An exposed tryptophan on a helix and the open edge of a β-strand ask different things of a binder: one offers a greasy surface to cover, the other backbone groups that take hydrogen bonds only at the right angles. This site on a PaaI family thioesterase from Pseudomonas presented a nanobody with both. Every structure and binding outcome here was computed, and none was measured.

The target: MKDNLFWQIVAGLVPRPNAARLLGWNFISHELATREVKVQFDASESLTNPLGKIQGGMLTAMLDDCLGPAVYATLDTHEIALTVKLATTFVRPASPGNIMGIARMYRRRGAYCYAKGELRDGNDQTLVTASACYKVVSLASTGYRAT

The starting nanobody, numbered sequentially along its chain and not by an antibody scheme: QVQLQESGGGLVQAGGSLRLSCAASGGTDSILYMAWFRQAPGKAREFAAGILLPVDKTDYEDSVKGRFTISRDNAKNTMYLQMNSLKPEDTAVYYCAAASRYSPDSNRPSDRYDYWGKGTQVTVSS

A model of the two together, with the target as the first chain:
């Protein structure tokens, strides 16, 4: 059983991080057998480019907030994951509103976790896909004392 | 394959207490959520209480809230239902259920659960 930050957030014990709140991030579900997370974004008009579509960098940030959670759900209490690589492919323009994110951690090799994911619109059409690599780092216990 | 075994059911007078146990075995690392359901004679199986295992967050159906307490002992892979202030309408077969998924808005429907025990009878006499 893991008492990590992801599970604390989805259980409502800790608030969402500021960036997740900015993006309108909401947790939908987690499937343990496939290591898949589903999230939803209430994407505001403040995220748009001059053409009224969500800026590509904002979509990449949304993907990081799907891929990261998929990895973080698998971590030990003393572990954090640092993004090493995030590669994004833009498939369709994205409009403000309801966007679904789906991501899965599919492999762990030593300290490295690999995930893939995508964003979909309200018609279940793919907007953006991504792959990512995270390096898992164990927090040093030398500065922490159990009381 | 996950297996669930209930115990602790029986006959008790109204106002009394019982503690149900559900022992889980066989691949329990695939379980994310556990729950107690109950089925009264001639009625559908209904959610009573549930627990999200990573953080022990609980959920209770309104008619049992304040009287029933779900808990677990991680060391024994066992979930419990402490039932206090029992009423005749609590008479039912109680089932332990487990799921490999969690969604905050949809963990009460019985079709969300992958594994089920055989049930244990609880009878509350007036």
């Amino acid at each position: 059983m893991k008492d990590n930050l992801f599970w604390q957030i989805v259980a409502g014990l800790v608030p969402r991080p500021n960036a997740a709140r900015l993006l309108g991030w909401n947790f939908i579900s987690h499937e343990l057998a496939t290591r898949e997370v589903k999230v939803q974004f209430d994407a505001s008009e403040s995220l748009t480019n001059p053409l009224g579509k969500i800026q590509g960098g904002m979509l990449t940030a949304m993907l990081d907030d799907c891929l990261g959670p998929a990895v973080y759900a698998t971590l030990d209490t003393h572990e954090i994951a640092l993004t090493v690589k995030l590669a994004t492919t833009f498939v369709r323009p994205a409009s403000p509103g309801n966007i679904m994110g789906i991501a899965r951690m599919y492999r762990r090799r030593g300290a490295y976790c690999y995930a893939k994911g995508e964003l979909r619109d309200g018609n279940d059409q793919t907007l953006v896909t991504a792959s990512a690599c995270y390096k898992v780092v164990s927090l040093a216990s030398t500065g922490y004392r159990a009381t | 394959q996950v297996q669930l075994q209930e115990s602790g059911g029986g006959l008790v007078q109204a106002g009394g207490s019982l503690r149900l146990s559900c022992a889980a075995s066989g691949g329990t690392d695939s379980i994310l959520y556990m729950a107690w359901f109950r089925q009264a004679p001639g009625k559908a199986r209904e959610f009573a209480a549930g627990i999200l295992l990573p953080v022990d967050k609980t959920d209770y159906e309104d008619s049992v809230k304040g009287r029933f307490t779900i808990s677990r002992d991680n060391a024994k892979n066992t979930m419990y239902l402490q039932m206090n202030s029992l009423k005749p309408e609590d008479t039912a077969v109680y089932y332990c259920a487990a799921a490999s998924r969690y969604s905050p808005d949809s963990n009460r429907p019985s079709d969300r659960y992958d594994y089920w025990g055989k049930g244990t009878q609880v009878t509350v006499s007036s």

At the outset, the nanobody's Leu32 in CDR1 and Leu52, Pro54 and Val55 in CDR2 surrounded the target's helical Trp7. CDR3 residues 100 to 104 ran alongside the target's strand from Phe27 to Glu31. A script chose the substitutions, which were all in the nanobody, and each mutant was built on and compared with the incumbent, the best design so far.

Asp29Gln/Leu53Val/Pro54Gly was far less likely to bind, by the model, which could not place it reliably. Asp29 in CDR1 had only grazed the target's Leu32, and Leu53 had no consistent contact, but Pro54 had rested against the target's Met1 and Trp7. Glycine removed that ring and probably loosened CDR2, though the other substitutions may have contributed.

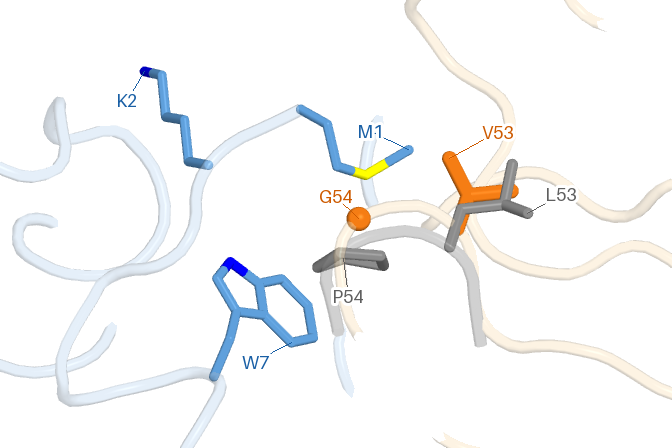
Pro54Gly and Leu53Val laid onto the incumbent's pose near the target's Met1, Lys2 and Trp7, with old side chains gray, new ones orange and target residues blue. Here and below, any dashes link polar atoms that lie close in one sampled model; the description keeps to bonds found in a majority of the models.

Leu32Tyr/Val55Ile/Ser100Gly ranked lower. It docked differently, with Tyr32 against the target's Thr74 instead of Trp7, and Ile55 keeping Trp7 while trading Leu13 for Asp3. Ser100 had hydrogen-bonded to the target's Glu31 and paired backbones with its Leu32, whereas the glycine's backbone bonded to Arg35. With both parts of the interface altered, no single substitution could be blamed.

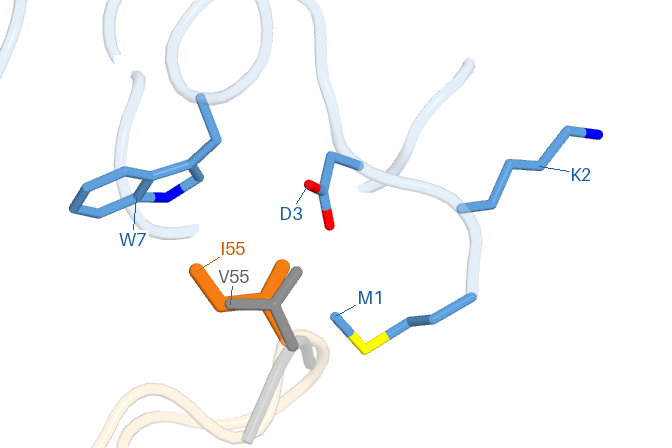
Val55Ile, with the old binder laid onto the new pose, near the target's Met1, Lys2, Asp3 and Trp7.

Asp29Asn/Ser100Asn/Tyr102Pro made a much poorer predicted binder, with no trustworthy pose. Tyr102 had leaned on the target's Phe27 and formed a backbone hydrogen bond with its His30. Proline has no aromatic ring or amide hydrogen and fits badly into paired strands, making it a plausible culprit, although Ser100 was lost too.

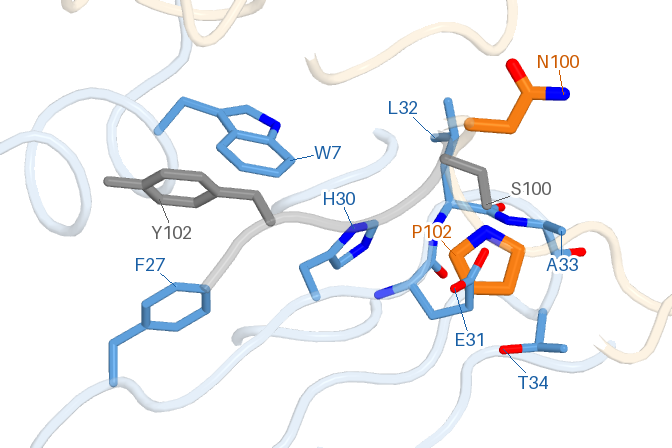
Tyr102Pro and Ser100Asn laid onto the incumbent's pose near the target's Trp7, Phe27 and His30 through Thr34.

With Tyr102Thr/Ser103Gly/Pro104His, the design ranked far lower. The original trio had gripped the strand, Tyr102 and Pro104 against the target's Phe27, and Ser103 touching Ser29 while hydrogen-bonding to the backbone of Ile28. Their replacements merely brushed the target's Tyr106, Arg107 and Arg108 in a different pose, suggesting that CDR3 no longer recognized its strand.

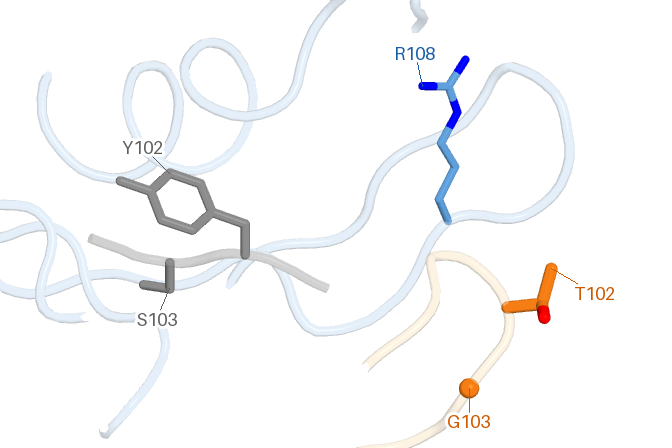
Tyr102Thr and Ser103Gly, with the old binder laid onto the new pose, near the target's Arg108.

Ser100Glu on its own was less likely to bind, by the model. The backbone bond to the target's Leu32 survived, but a hydroxyl that had hydrogen-bonded to Glu31 became a carboxylate close to that same acid. Trading a hydrogen bond for charge repulsion probably accounted for the drop.

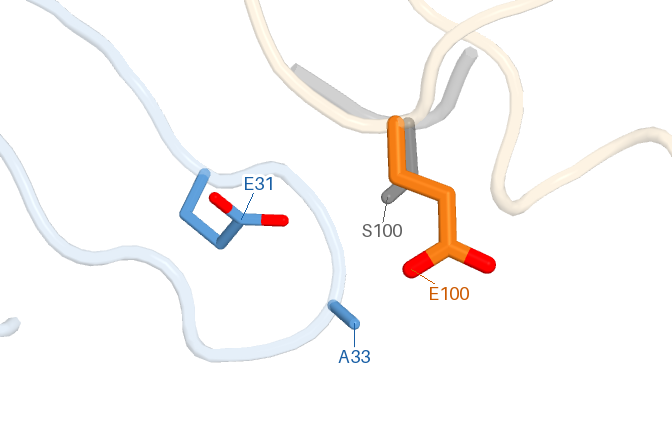
Ser100Glu beside the target's Glu31 and Ala33.

Tyr102Leu was a far poorer predicted binder. No reliable pose remained, even though leucine is hydrophobic and could in principle keep the backbone bond to the target's His30. The broad, flat ring against Phe27 seemed to supply something that a branched aliphatic side chain could not.

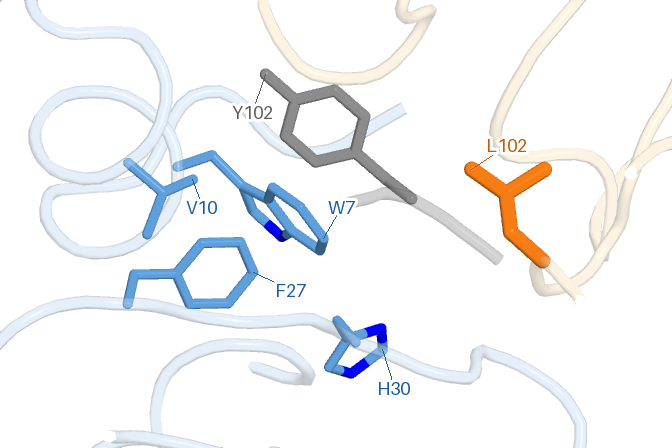
Tyr102Leu laid onto the incumbent's pose near the target's Trp7, Val10, Phe27 and His30.

Ser103His ranked much lower, and the model could not settle on a complex. Serine had sat against the target's Ser29, bonded to the backbone of Ile28. Histidine can also form hydrogen bonds, but its bulkier ring presumably could not do so at such short range.

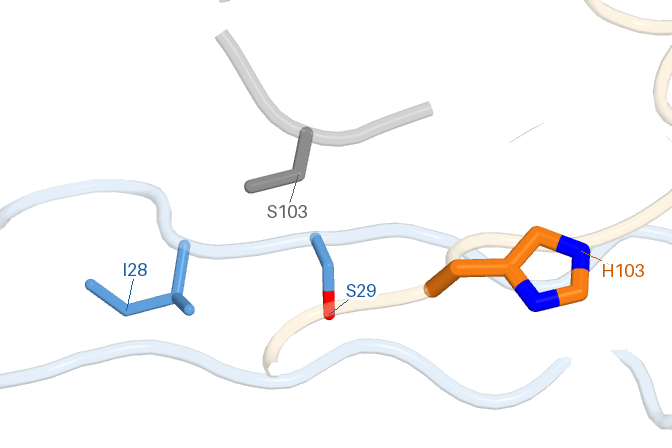
Ser103His laid onto the incumbent's pose beside the target's Ile28 and Ser29.

Leu52Ile left the nanobody far less likely to bind, by the model. Leucine had lain against the target's Trp7, while its isomer yielded no dependable pose. Isoleucine is equally large and similarly greasy but branches closer to the backbone, so shape appeared to matter here.

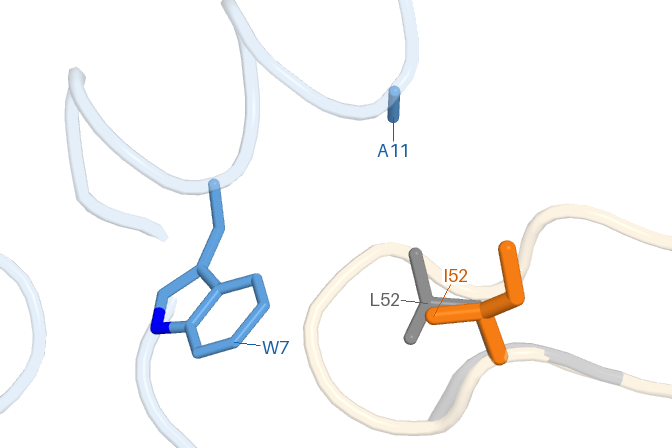
Leu52Ile laid onto the incumbent's pose near the target's Trp7 and Ala11.

Ile31Leu/Arg108Tyr/Pro109Ile was a better predicted binder and became the incumbent. Position 31 in CDR1 just skimmed the target's Leu32 before and after, and CDR3 positions 108 and 109 made no lasting contact in either form. The nanobody's Lys57 even lost a hydrogen bond to the backbone of the target's Ala11. The contacts did not explain the gain, and no substitution could be credited individually.

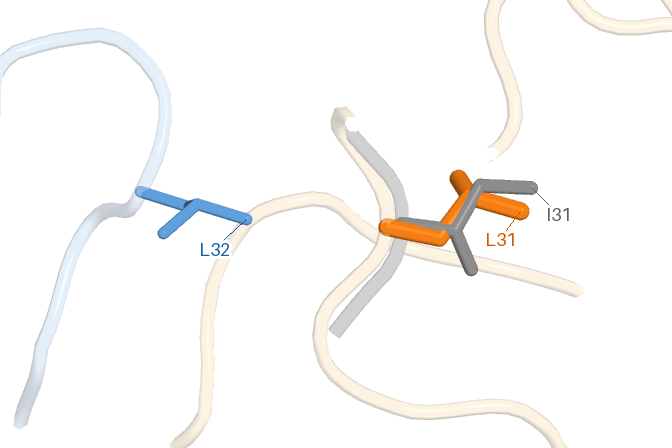
Ile31Leu near the target's Leu32.

Leu52Val/Ser103Gln/Pro104Gln ranked far below the new incumbent, without a credible pose. It shortened the side chain on the target's Trp7, enlarged the one beside Ile28 and Ser29, and replaced the ring on Phe27 with a flexible polar chain. Any of these might have spoiled the fit.

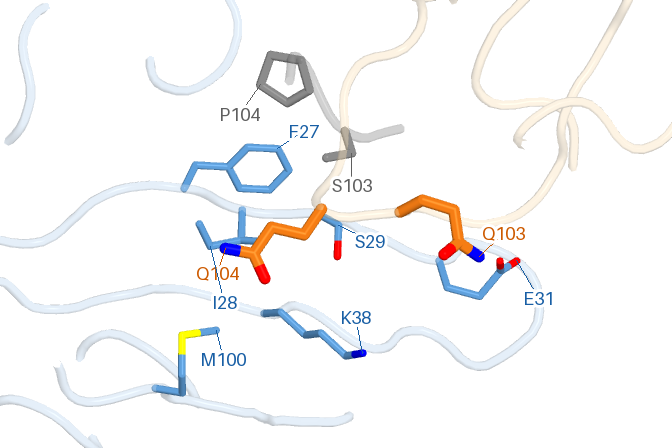
Pro104Gln and Ser103Gln laid onto the incumbent's pose near the target's Phe27, Ile28, Ser29, Glu31, Lys38 and Met100.

Ser106Glu was more likely to bind, by the model, and was carried forward alongside Ile31Leu/Arg108Tyr/Pro109Ile. Neither serine nor glutamate at this CDR3 position touched the target consistently, and the nanobody's Arg101 stopped packing against the target's Glu31. An effect on the loop's conformation or charge was conceivable, but the contacts offered no explanation.

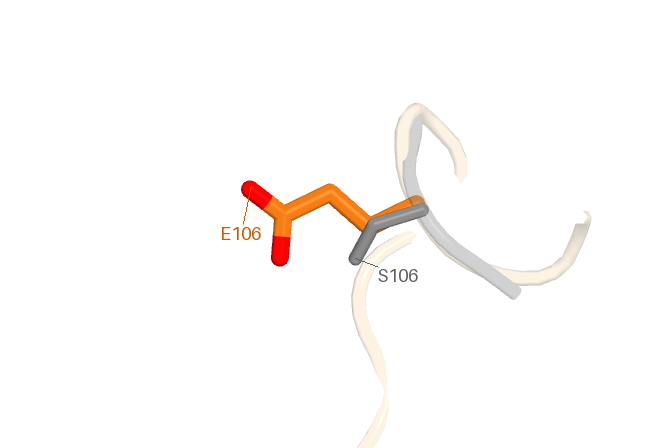
Ser106Glu, with no target residue close enough to be drawn.

Asp56Gly ranked about level with the incumbent, which stayed in place. This CDR2 position had no regular contact with the target either way, so the acidic side chain appeared dispensable.

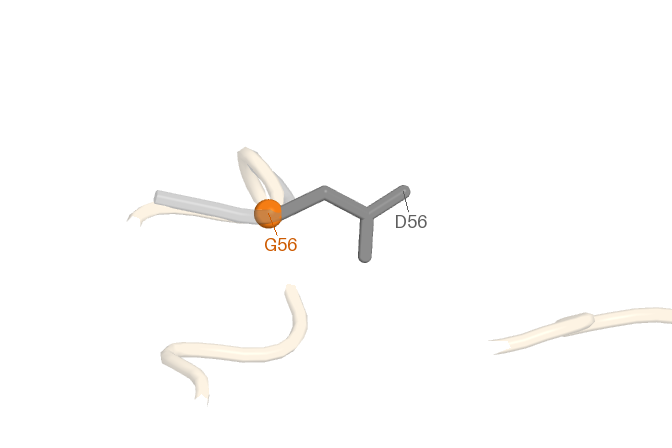
Asp56Gly, with no target residue near enough to appear.

Pro54Tyr produced a much poorer predicted binder. Where proline had fitted against the target's Met1 and Trp7, tyrosine hardly touched them. The pose shifted, and the nanobody's Leu32 lost a contact that it made with the target's His30 in the incumbent. Together with the earlier mutant carrying glycine here, this suggested a need for proline's compact, rigid ring.

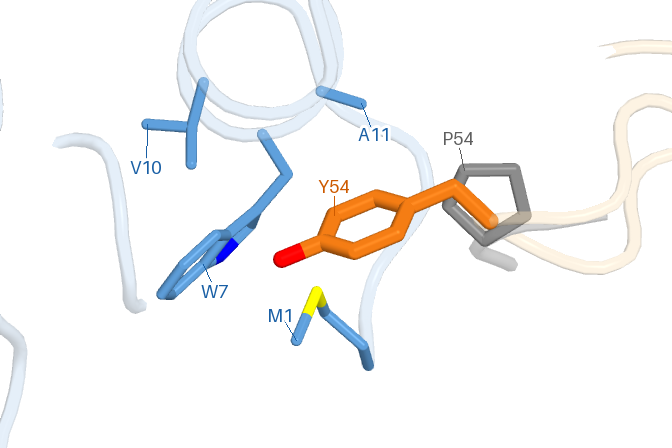
Pro54Tyr, with the old binder laid onto the new pose, near the target's Met1, Trp7, Val10 and Ala11.

Arg101Lys was about as likely to bind as the incumbent, by the model, and was not kept. Arg101 had formed a salt bridge with the target's Glu31 in the starting design, but by now only skirted Ser29, His30 and Glu31. Lysine did the same and preserved the positive charge.

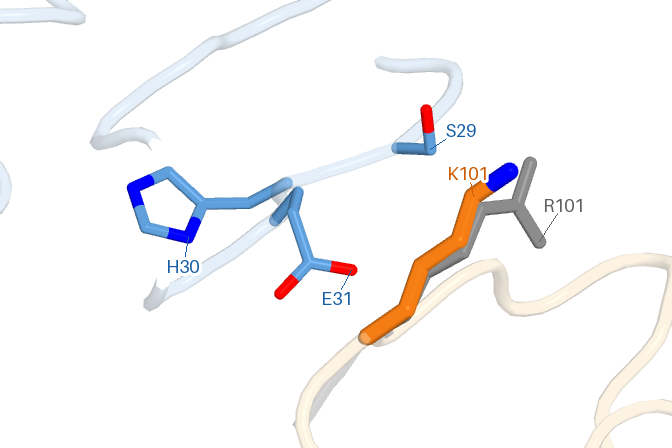
Arg101Lys near the target's Ser29, His30 and Glu31.

Ser30Gly/Leu32Tyr/Tyr102Thr ranked far lower and could not be docked convincingly. Ser30 had been marginal, but the nanobody's Leu32 had touched the target's Trp7, His30 and Leu32, while Tyr102 had covered Val10 and Phe27 and bonded to the backbone of His30. Both residues bridged helix and strand, so replacing them probably disturbed the center of the interface.

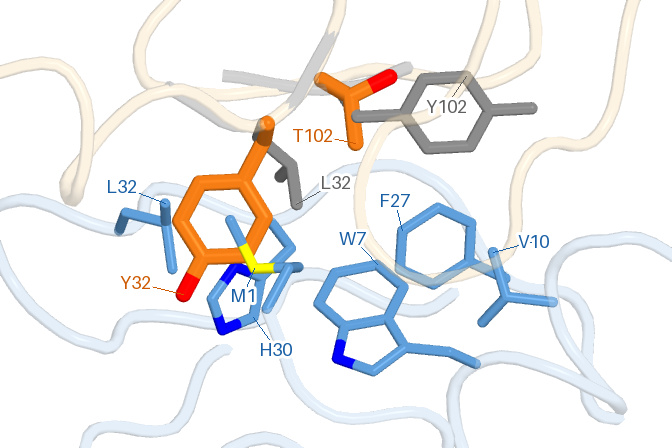
Leu32Tyr and Tyr102Thr laid onto the incumbent's pose near the target's Met1, Trp7, Val10, Phe27, His30 and Leu32.

Leu52Trp was much less likely to bind, by the model. Stacking a second indole on the target's Trp7 might sound attractive, but no reliable pose emerged. The space that suited leucine apparently tolerated extra bulk no better than different branching.

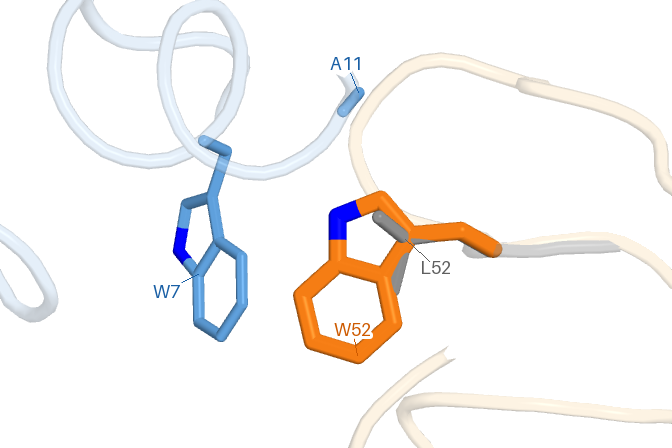
Leu52Trp laid onto the incumbent's pose near the target's Trp7 and Ala11.

Ser103Phe made a far poorer predicted binder. Phenylalanine still touched the target's Ser29, but the hydrogen bond to Ile28 was gone. Elsewhere, the nanobody's Leu52 gained contact with the target's Ala11, and Arg101 recovered its packing and salt bridge with Glu31. Those additions did not compensate, which again pointed to a small hydrogen-bonding side chain at position 103.

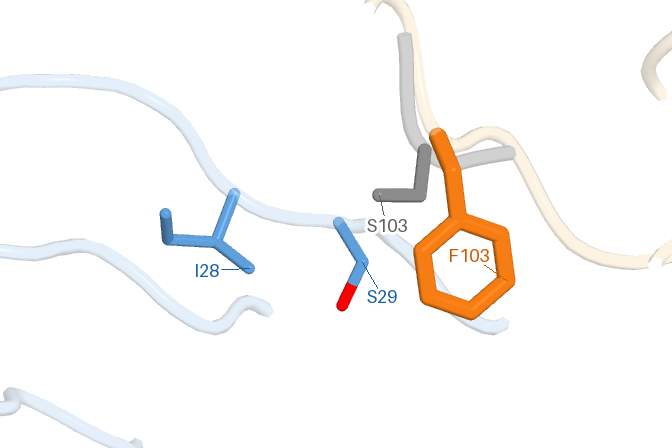
Ser103Phe beside the target's Ile28 and Ser29.

Leu52Phe/Asp56Gly/Arg112Phe ranked much lower, with no convincing pose. Asp56Gly had been neutral alone, and Arg112 in CDR3 had no stable contact with the target. Suspicion fell on the loss of leucine against the target's Trp7, although an indirect effect of Arg112Phe could not be excluded.

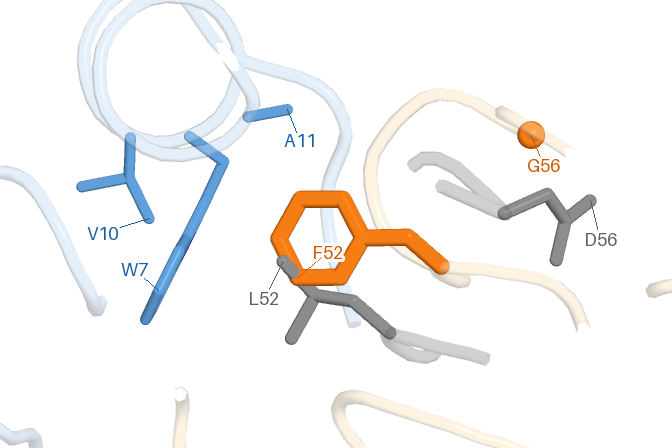
Leu52Phe and Asp56Gly near the target's Trp7, Val10 and Ala11.

The best design overall carried Ile31Leu/Ser106Glu/Arg108Tyr/Pro109Ile. It was a better predicted binder than the starting nanobody, and its interface was modelled with confidence.

Its sequence: QVQLQESGGGLVQAGGSLRLSCAASGGTDSLLYMAWFRQAPGKAREFAAGILLPVDKTDYEDSVKGRFTISRDNAKNTMYLQMNSLKPEDTAVYYCAAASRYSPDENYISDRYDYWGKGTQVTVSS

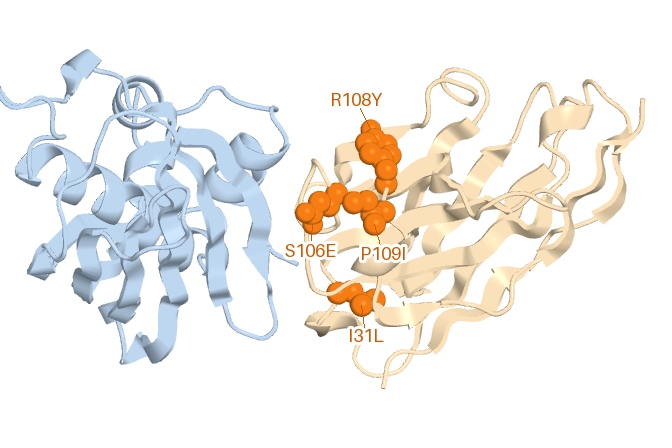
The final complex, with the target pale blue, the nanobody pale orange and the side chains that differ from the start as orange spheres.

On the helical side of this target, the predictions favored compact hydrophobic side chains around Trp7, above all leucine at nanobody position 52 and proline at 54. The nanobody's Leu32 and Val55 completed that cluster, though neither was tested alone. Along the strand, they favored Ser100 facing the target's Glu31, aromatic Tyr102 against Val10 and Phe27, and small, polar Ser103 bonded to the backbone of Ile28. Backbone pairing from positions 100 and 102 accompanied these contacts, as did Pro104 on Phe27, also never changed alone.

The modelled outcomes argued against an acid facing the target's Glu31, bulky side chains at nanobody positions 52, 54 or 103, altered branching at 52, and loss of the ring at 102. The predicted gains came from positions that touched the target little or not at all, so the approach they favored was to preserve the closely fitted core and vary the loop residues around it.